Interviewer: The target is a co-chaperone DjlA N-terminal domain-containing protein from Bacillota: MVERDYIMRLIREMVRAILKLFFNIDSESPTEELLAGEEEKQLLDILLAMVDVGDINHAENQLYEIVSGGDMEKLKMALLFYSYLNDKSDDFLTEHDFSRGEIKSGIKDMVSMYGLDSMADVFLSDM

The starting design is a 64-residue minibinder: NIDYAKLSPEGKKEIVRELDRILDEYKEENKDKFHLSPKAREVLRRHRLRQAKKTGVEPKPDPQ

Folding the sequences together gives this model.
């Protein structure tokens, strides 16, 4: 209970901080409406459909490949993807072969692609 | 707008295959736009290895 809520809150605050710092966006519930690029909106829509079907690991794999050469709009897309996953229940994640801990690991790796390792460590070091 | 809760397991897999195809076409059409830093390449490689261990499927080759 307490540790699970703690991880969910830390992930939410990390996403919020990065969106605020790099994109000047202050949103507690970030959605694809925050994407400026139509291409990124379409890509995210597809990835979230995969999540909703229950193939979360596959959606994350595609996300990594798409953002691996990415610009900052792709980073925003990735943050929105993980925010969407973080809003899922633990039961939904576990049912589909995923976990809250994997959200943490995924975000850490994702932001490290963009050189934000130290920011991720500040928010996620206690996990 | 698809009601995913009503889909059979086979229907869900078919949708994922189609979505996968669309994303793979995007990546192929845009492969010249991908400029992997050494850091990004390493992170992608680790992710692919982690997924291969989890699923038992041979990892995709790293992008060049």
């Amino acid at each position: 209970m307490v540790e699970r809520d703690y991880i969910m809150r830390l992930i939410r605050e990390m996403v919020r901080a990065i969106l605020k710092l790099f994109f000047n966006i202050d949103s507690e519930s970030p959605t694809e409406e925050l994407l400026a690029g139509e291409e990124e909106k379409q890509l995210l829509d597809i990835l979230l459909a995969m999540v909703d079907v229950g193939d979360i690991n596959h959606a994350e794999n595609q996300l990594y490949e798409i953002v691996s050469g990415g610009d900052m709009e792709k980073l925003k897309m990735a943050l929105l993807f993980y925010s969407y996953l973080n809003d899922k229940s633990d039961d939904f994640l576990t049912e589909h072969d995923f976990s809250r801990g994997e959200i943490k690991s995924g975000i850490k790796d994702m932001v490290s692609m963009y050189g934000l390792d130290s920011m991720a460590d500040v928010f996620l070091s206690d996990m | 707008n698809i009601d995913y809760a009503k889909l059979s397991p086979e229907g869900k897999k078919e949708i994922v295959r189609e979505l996968d195809r669309i994303l793979d076409e995007y990546k192929e059409e845009n492969k010249d736009k991908f400029h992997l830093s050494p850091k990004a390449r390493e992170v992608l490689r680790r992710h692919r290895l982690r997924q291969a261990k989890k699923t038992g499927v041979e990892p995709k080759p790293d992008p060049q």

Where do they meet?

Designer: The binder's first helix covers a hydrophobic patch around target I46, M50, V53 and I66. Its second crosses target N57, N61, Y64 and M113, amid several acidic side chains. Every structure and binding effect discussed here is computed, not measured.

Interviewer: What does R48N/K54Y do to the binder?

Designer: The design ranks worse than the start. Binder R48 and K54 form salt bridges with target E65 and E102, and both replacements remove a positive charge. That probably matters on this acidic surface, though the variant has no reliable pose to inspect.

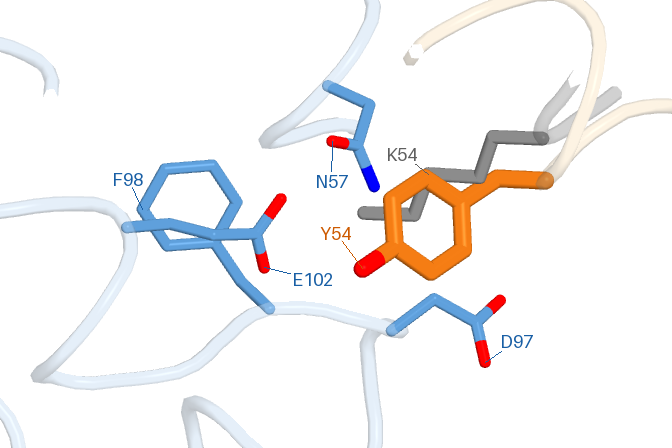
K54Y beside target N57, D97 and E102, with the old side chain gray, the new one orange and target residues blue. Throughout, dashed lines are the polar contacts of just the one model drawn; the discussion ignores those that don't recur across predictions.

Interviewer: And D24N/V43I?

Designer: The pair is predicted to be tolerated, without advantage, so the start remains the running best. Binder N24 keeps the hydrogen bond to target Q62, which apparently needs no charge. Isoleucine adds target S112 to valine's contacts with D109 and M113.

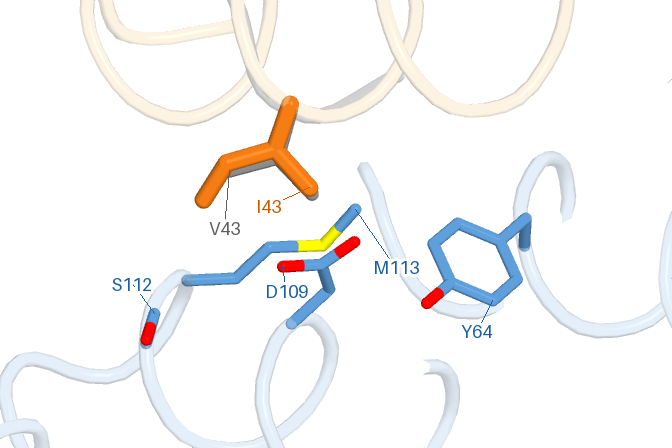
V43I beside target D109, S112 and M113.

Interviewer: How about L23Q/V43W/R50H?

Designer: It ranks far lower, and its placement is uncertain. Binder L23 normally rests against target I46, M50 and Q62, where a polar replacement may fit poorly. Tryptophan could also crowd target M113, and histidine likely forfeits the salt bridge to target D109.

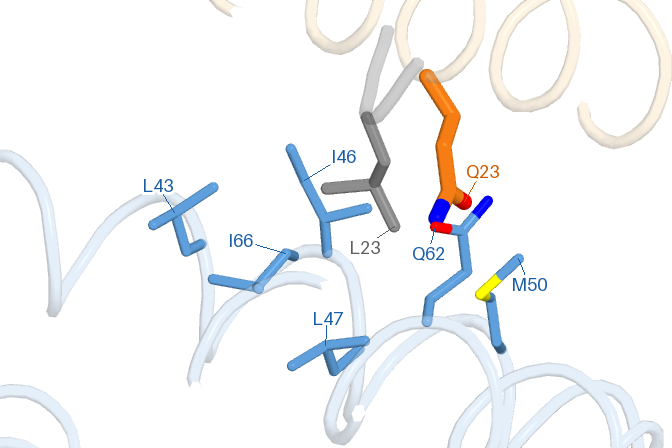
L23Q, overlaid on the earlier pose, near target I46, M50 and Q62.

Interviewer: What happens with Y26N/K39H/Q51H?

Designer: The predicted effect is strongly negative. Binder Y26 hydrogen-bonds to target E39 and K74 while lying against L43 and I66; asparagine is probably too short to do both. The other replacements put contacts with target D117 and N61 at risk. No dependable pose emerges.

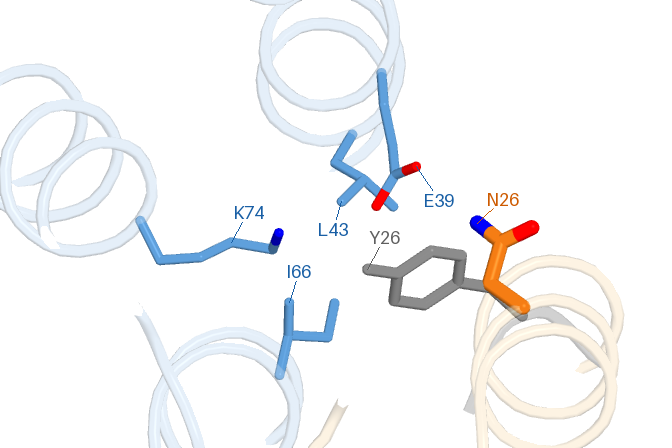
Y26N, overlaid on the earlier pose, near target E39, L43, I66 and K74.

Interviewer: And L19F/L23K/K54R?

Designer: This is expected to reduce affinity sharply. Both binder leucines touch target I46 and M50, so added bulk and charge may disrupt that patch. Arginine retains the charge that pairs with target E102, but the new contacts cannot be trusted.

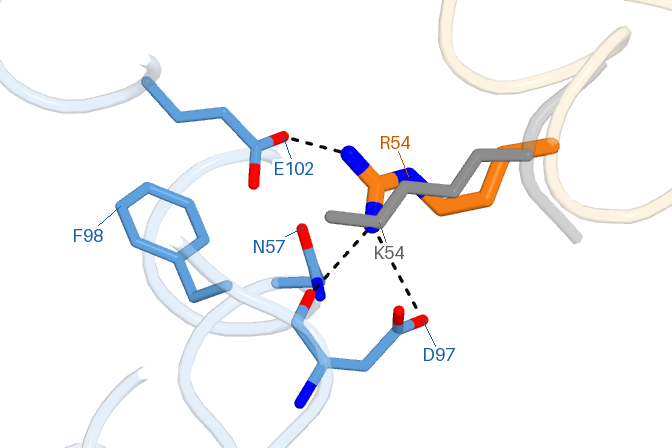
K54R beside target N57, D97 and E102.

Interviewer: Where does D20Y/F34N/A40N fall?

Designer: It ranks lower, with no convincing pose. Binder D20 hydrogen-bonds to target H58 and Q62, while binder F34 and A40 touch target G69 and M113. Disturbing either the bonds or the nonpolar packing could be responsible.

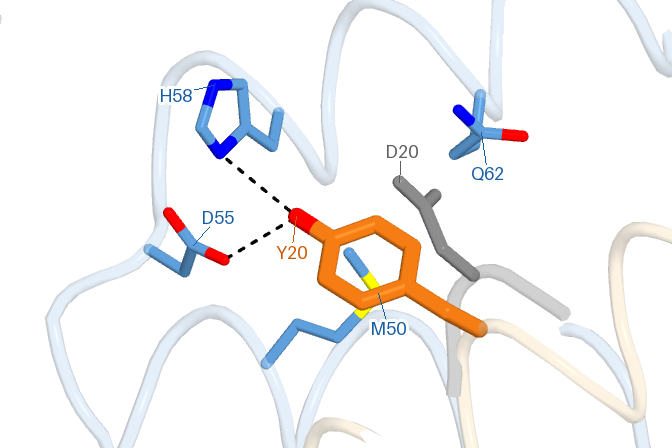
D20Y beside target M50, H58 and Q62.

Interviewer: What about F34L/V43I?

Designer: The ranking is essentially unchanged. Leucine only grazes target E65, I66 and G69, whereas phenylalanine rests on G69, suggesting the ring is dispensable here. Isoleucine again reaches target S112. Neither replacement is kept.

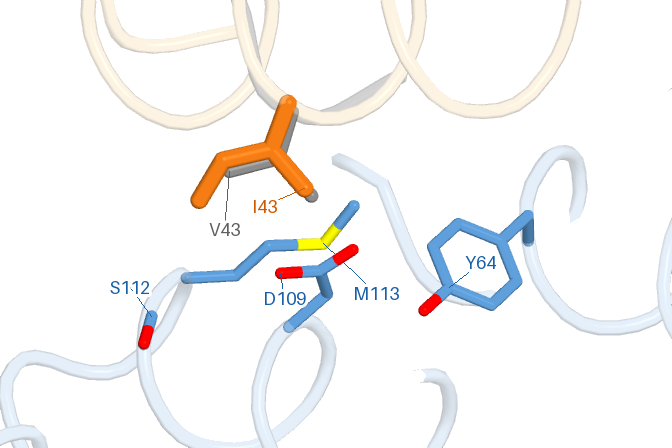
V43I among target Y64, D109, S112 and M113.

Interviewer: And L23E/L44V?

Designer: That is predicted to be very damaging. Glutamate brings charge toward target I46 and M50, and valine shortens a side chain touching target Y64. The pose is unresolved, but every polar replacement of binder L23 so far accompanies a large drop, always alongside other changes.

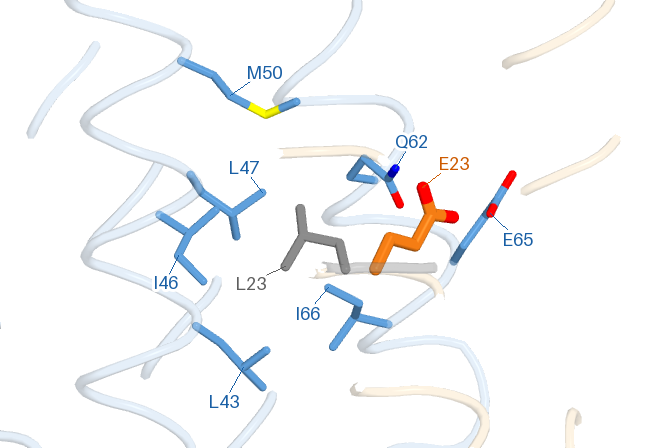
L23E, overlaid on the earlier pose, near target I46, M50 and Q62.

Interviewer: How does K12V/Y26R/F34H fare?

Designer: It ranks worse and cannot be placed confidently. Arginine might pair with target E39 yet poorly imitate tyrosine's packing against L43 and I66. The other replacements alter side chains touching target V53 and G69, so the cause stays open.

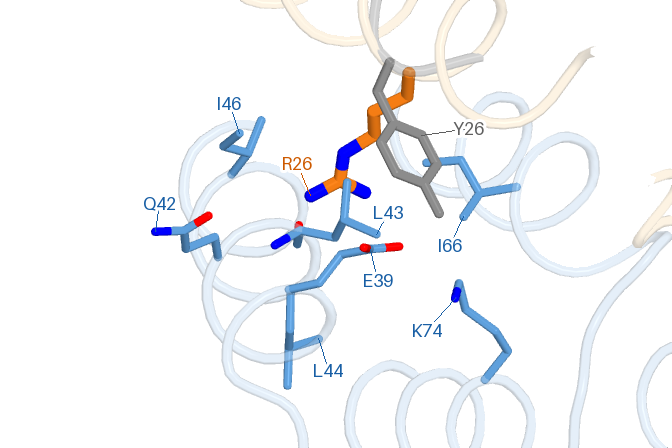
Y26R, overlaid on the earlier pose, near target E39, L43, I66 and K74.

Interviewer: What does H47N do alone?

Designer: Its predicted effect is neutral, and the start stays the running best. Asparagine preserves histidine's hydrogen bond to target N61 and contact with Y64, but no longer touches E60. Binder R50 switches salt bridges from target D109 to E60 and E102.

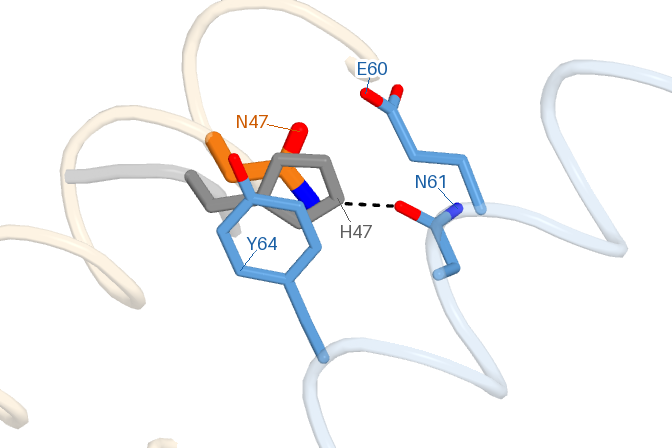
H47N beside target E60, N61 and Y64.

Interviewer: And V43I/Q51F?

Designer: This design ranks better and becomes the running best. Glutamine touches only target N61, whereas phenylalanine's broad ring spans N57, H58 and N61. Isoleucine adds target S112 again. Since both earlier designs containing V43I are neutral, binder F51 is the likelier contributor, although it is not isolated.

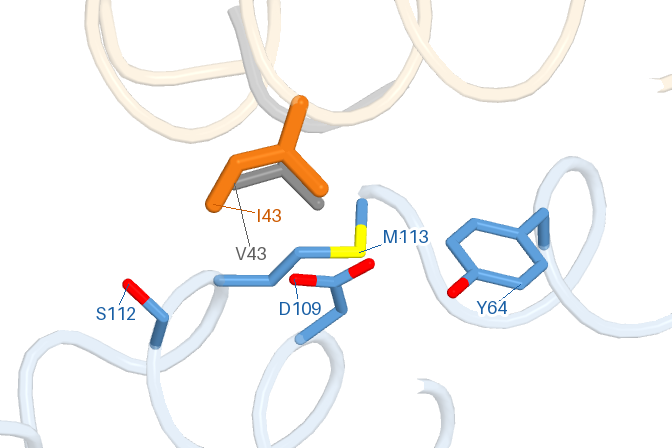
V43I facing target Y64, D109, S112 and M113.

Interviewer: What does L44F do on that background?

Designer: It ranks about level and is not carried forward. The ring touches target E65 as well as leucine's partner, Y64. Meanwhile binder I22 leaves target I46, and binder D24 sits near the like-charged target E65, possibly offsetting the extra packing.

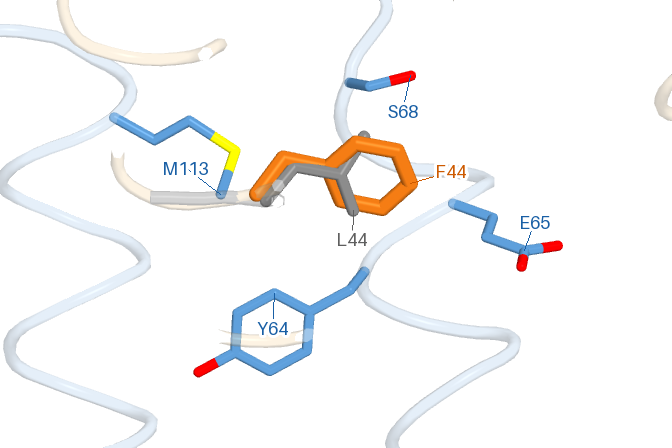
L44F beside target Y64, E65 and S68.

Interviewer: And D20T?

Designer: It is expected to enhance affinity and joins the running best. Threonine stays against target H58 but loses aspartate's hydrogen bonds to H58 and Q62. Binder V16 and R48 gain packing, while binder H47 and R50 lose polar contacts. These shifts do not clearly explain the gain.

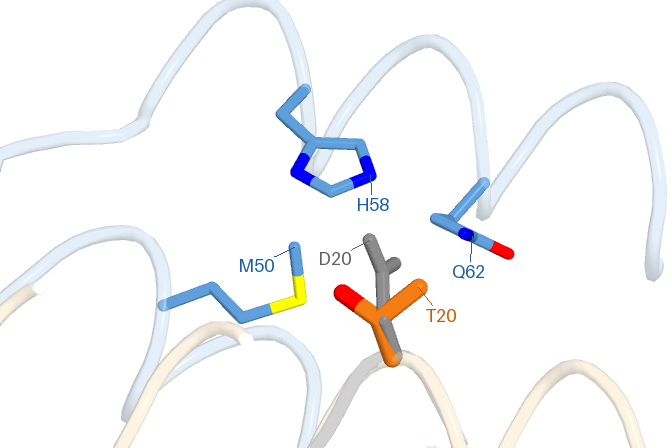
D20T beside target M50, H58 and Q62.

Interviewer: How about I43P/K54N?

Designer: The pair is predicted to be tolerated, leaving the running best unchanged. Proline, though usually awkward in helices, retains target D109, S112 and M113 while losing Y64. Asparagine keeps hydrogen bonds to target N57 and the D97 backbone, and trades the E102 salt bridge for a hydrogen bond, which may suffice.

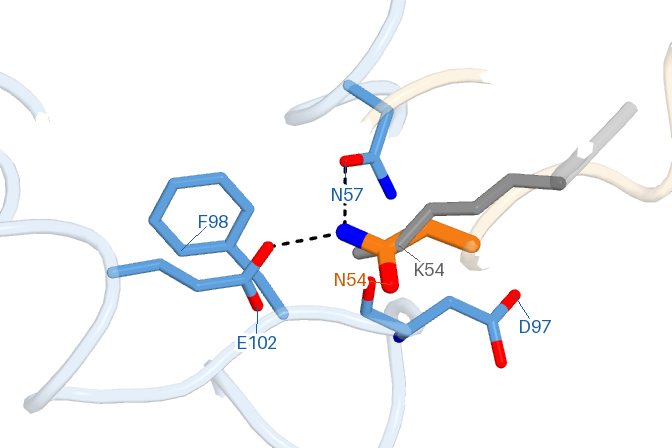
K54N beside target N57, D97 and E102.

Interviewer: What comes of T20D/K27I/H47N?

Designer: The predicted effect is positive, and all three are carried forward. Binder I27 packs against target E65 and I66, giving up lysine's salt bridge to E65 and hydrogen bond to Q62. The restored binder D20 touches target M50 and, along with binder D24, bonds to target Q62. Binder N47 bonds to target N61, where histidine in the preceding best bonds to Y64 and D109. No single replacement can take the credit.

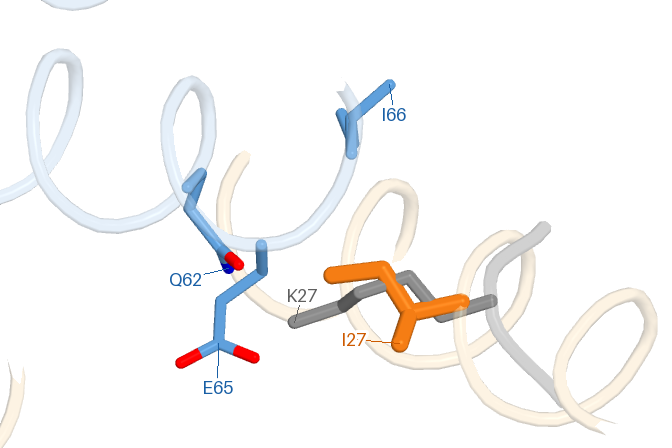
K27I beside target Q62, E65 and I66.

Interviewer: And F34L/N47H/F51Q?

Designer: It ranks far worse, so the running best stands. Glutamine keeps target N61 but loses the ring's contacts with N57 and H58. Leucine merely brushes the target, and histidine still bonds to target N61. Exchanges of these residues at binder positions 34 and 47 are neutral earlier, which points toward losing F51 without proving it.

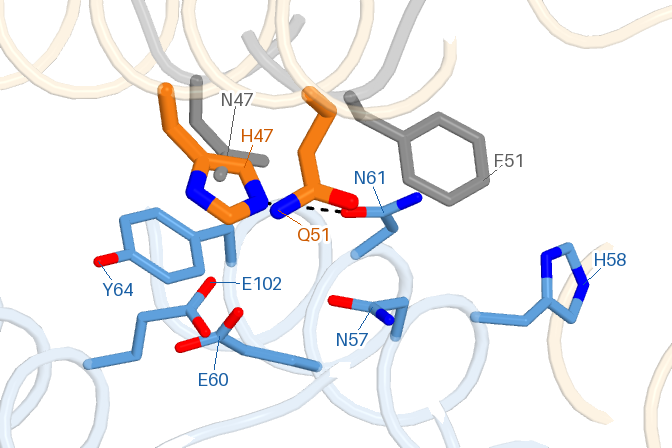
F51Q and N47H beside target N57, H58, N61 and Y64.

Interviewer: Which design ranks highest overall?

Designer: The one carrying K27I/V43I/H47N/Q51F, which ranks far higher than the start and has a confidently predicted interface: NIDYAKLSPEGKKEIVRELDRILDEYIEENKDKFHLSPKAREILRRNRLRFAKKTGVEPKPDPQ

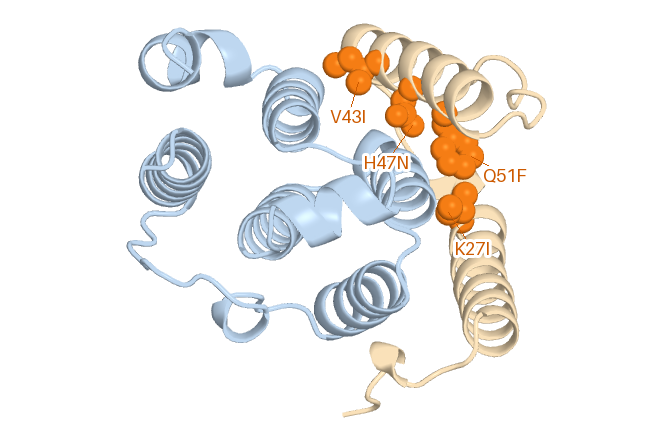
The final complex, with the target pale blue, the binder pale orange and side chains differing from the start as orange spheres.

Interviewer: What does this target want from a binder?

Designer: On the binder's first helix, the predictions favor hydrophobic L19 and L23 over target I46, with Y26 and I27 against target I66. Binder D20 and D24 offer hydrogen bonds to target Q62, though threonine at 20 also ranks well and asparagine at 24 appears tolerated.

On the second helix, they favor an aromatic residue at 51 across target N57, H58 and N61, nonpolar side chains at 43 and 44 around target Y64, and hydrogen-bonding ones at 47 and 54. Binder K39, R48 and R50 complement the surrounding acids.

They disfavor designs that make binder position 23 polar or charged, lose the rings at 26 or 51, or remove the charges at 48 and 54 together. Each of those cautions is inferred from combined replacements.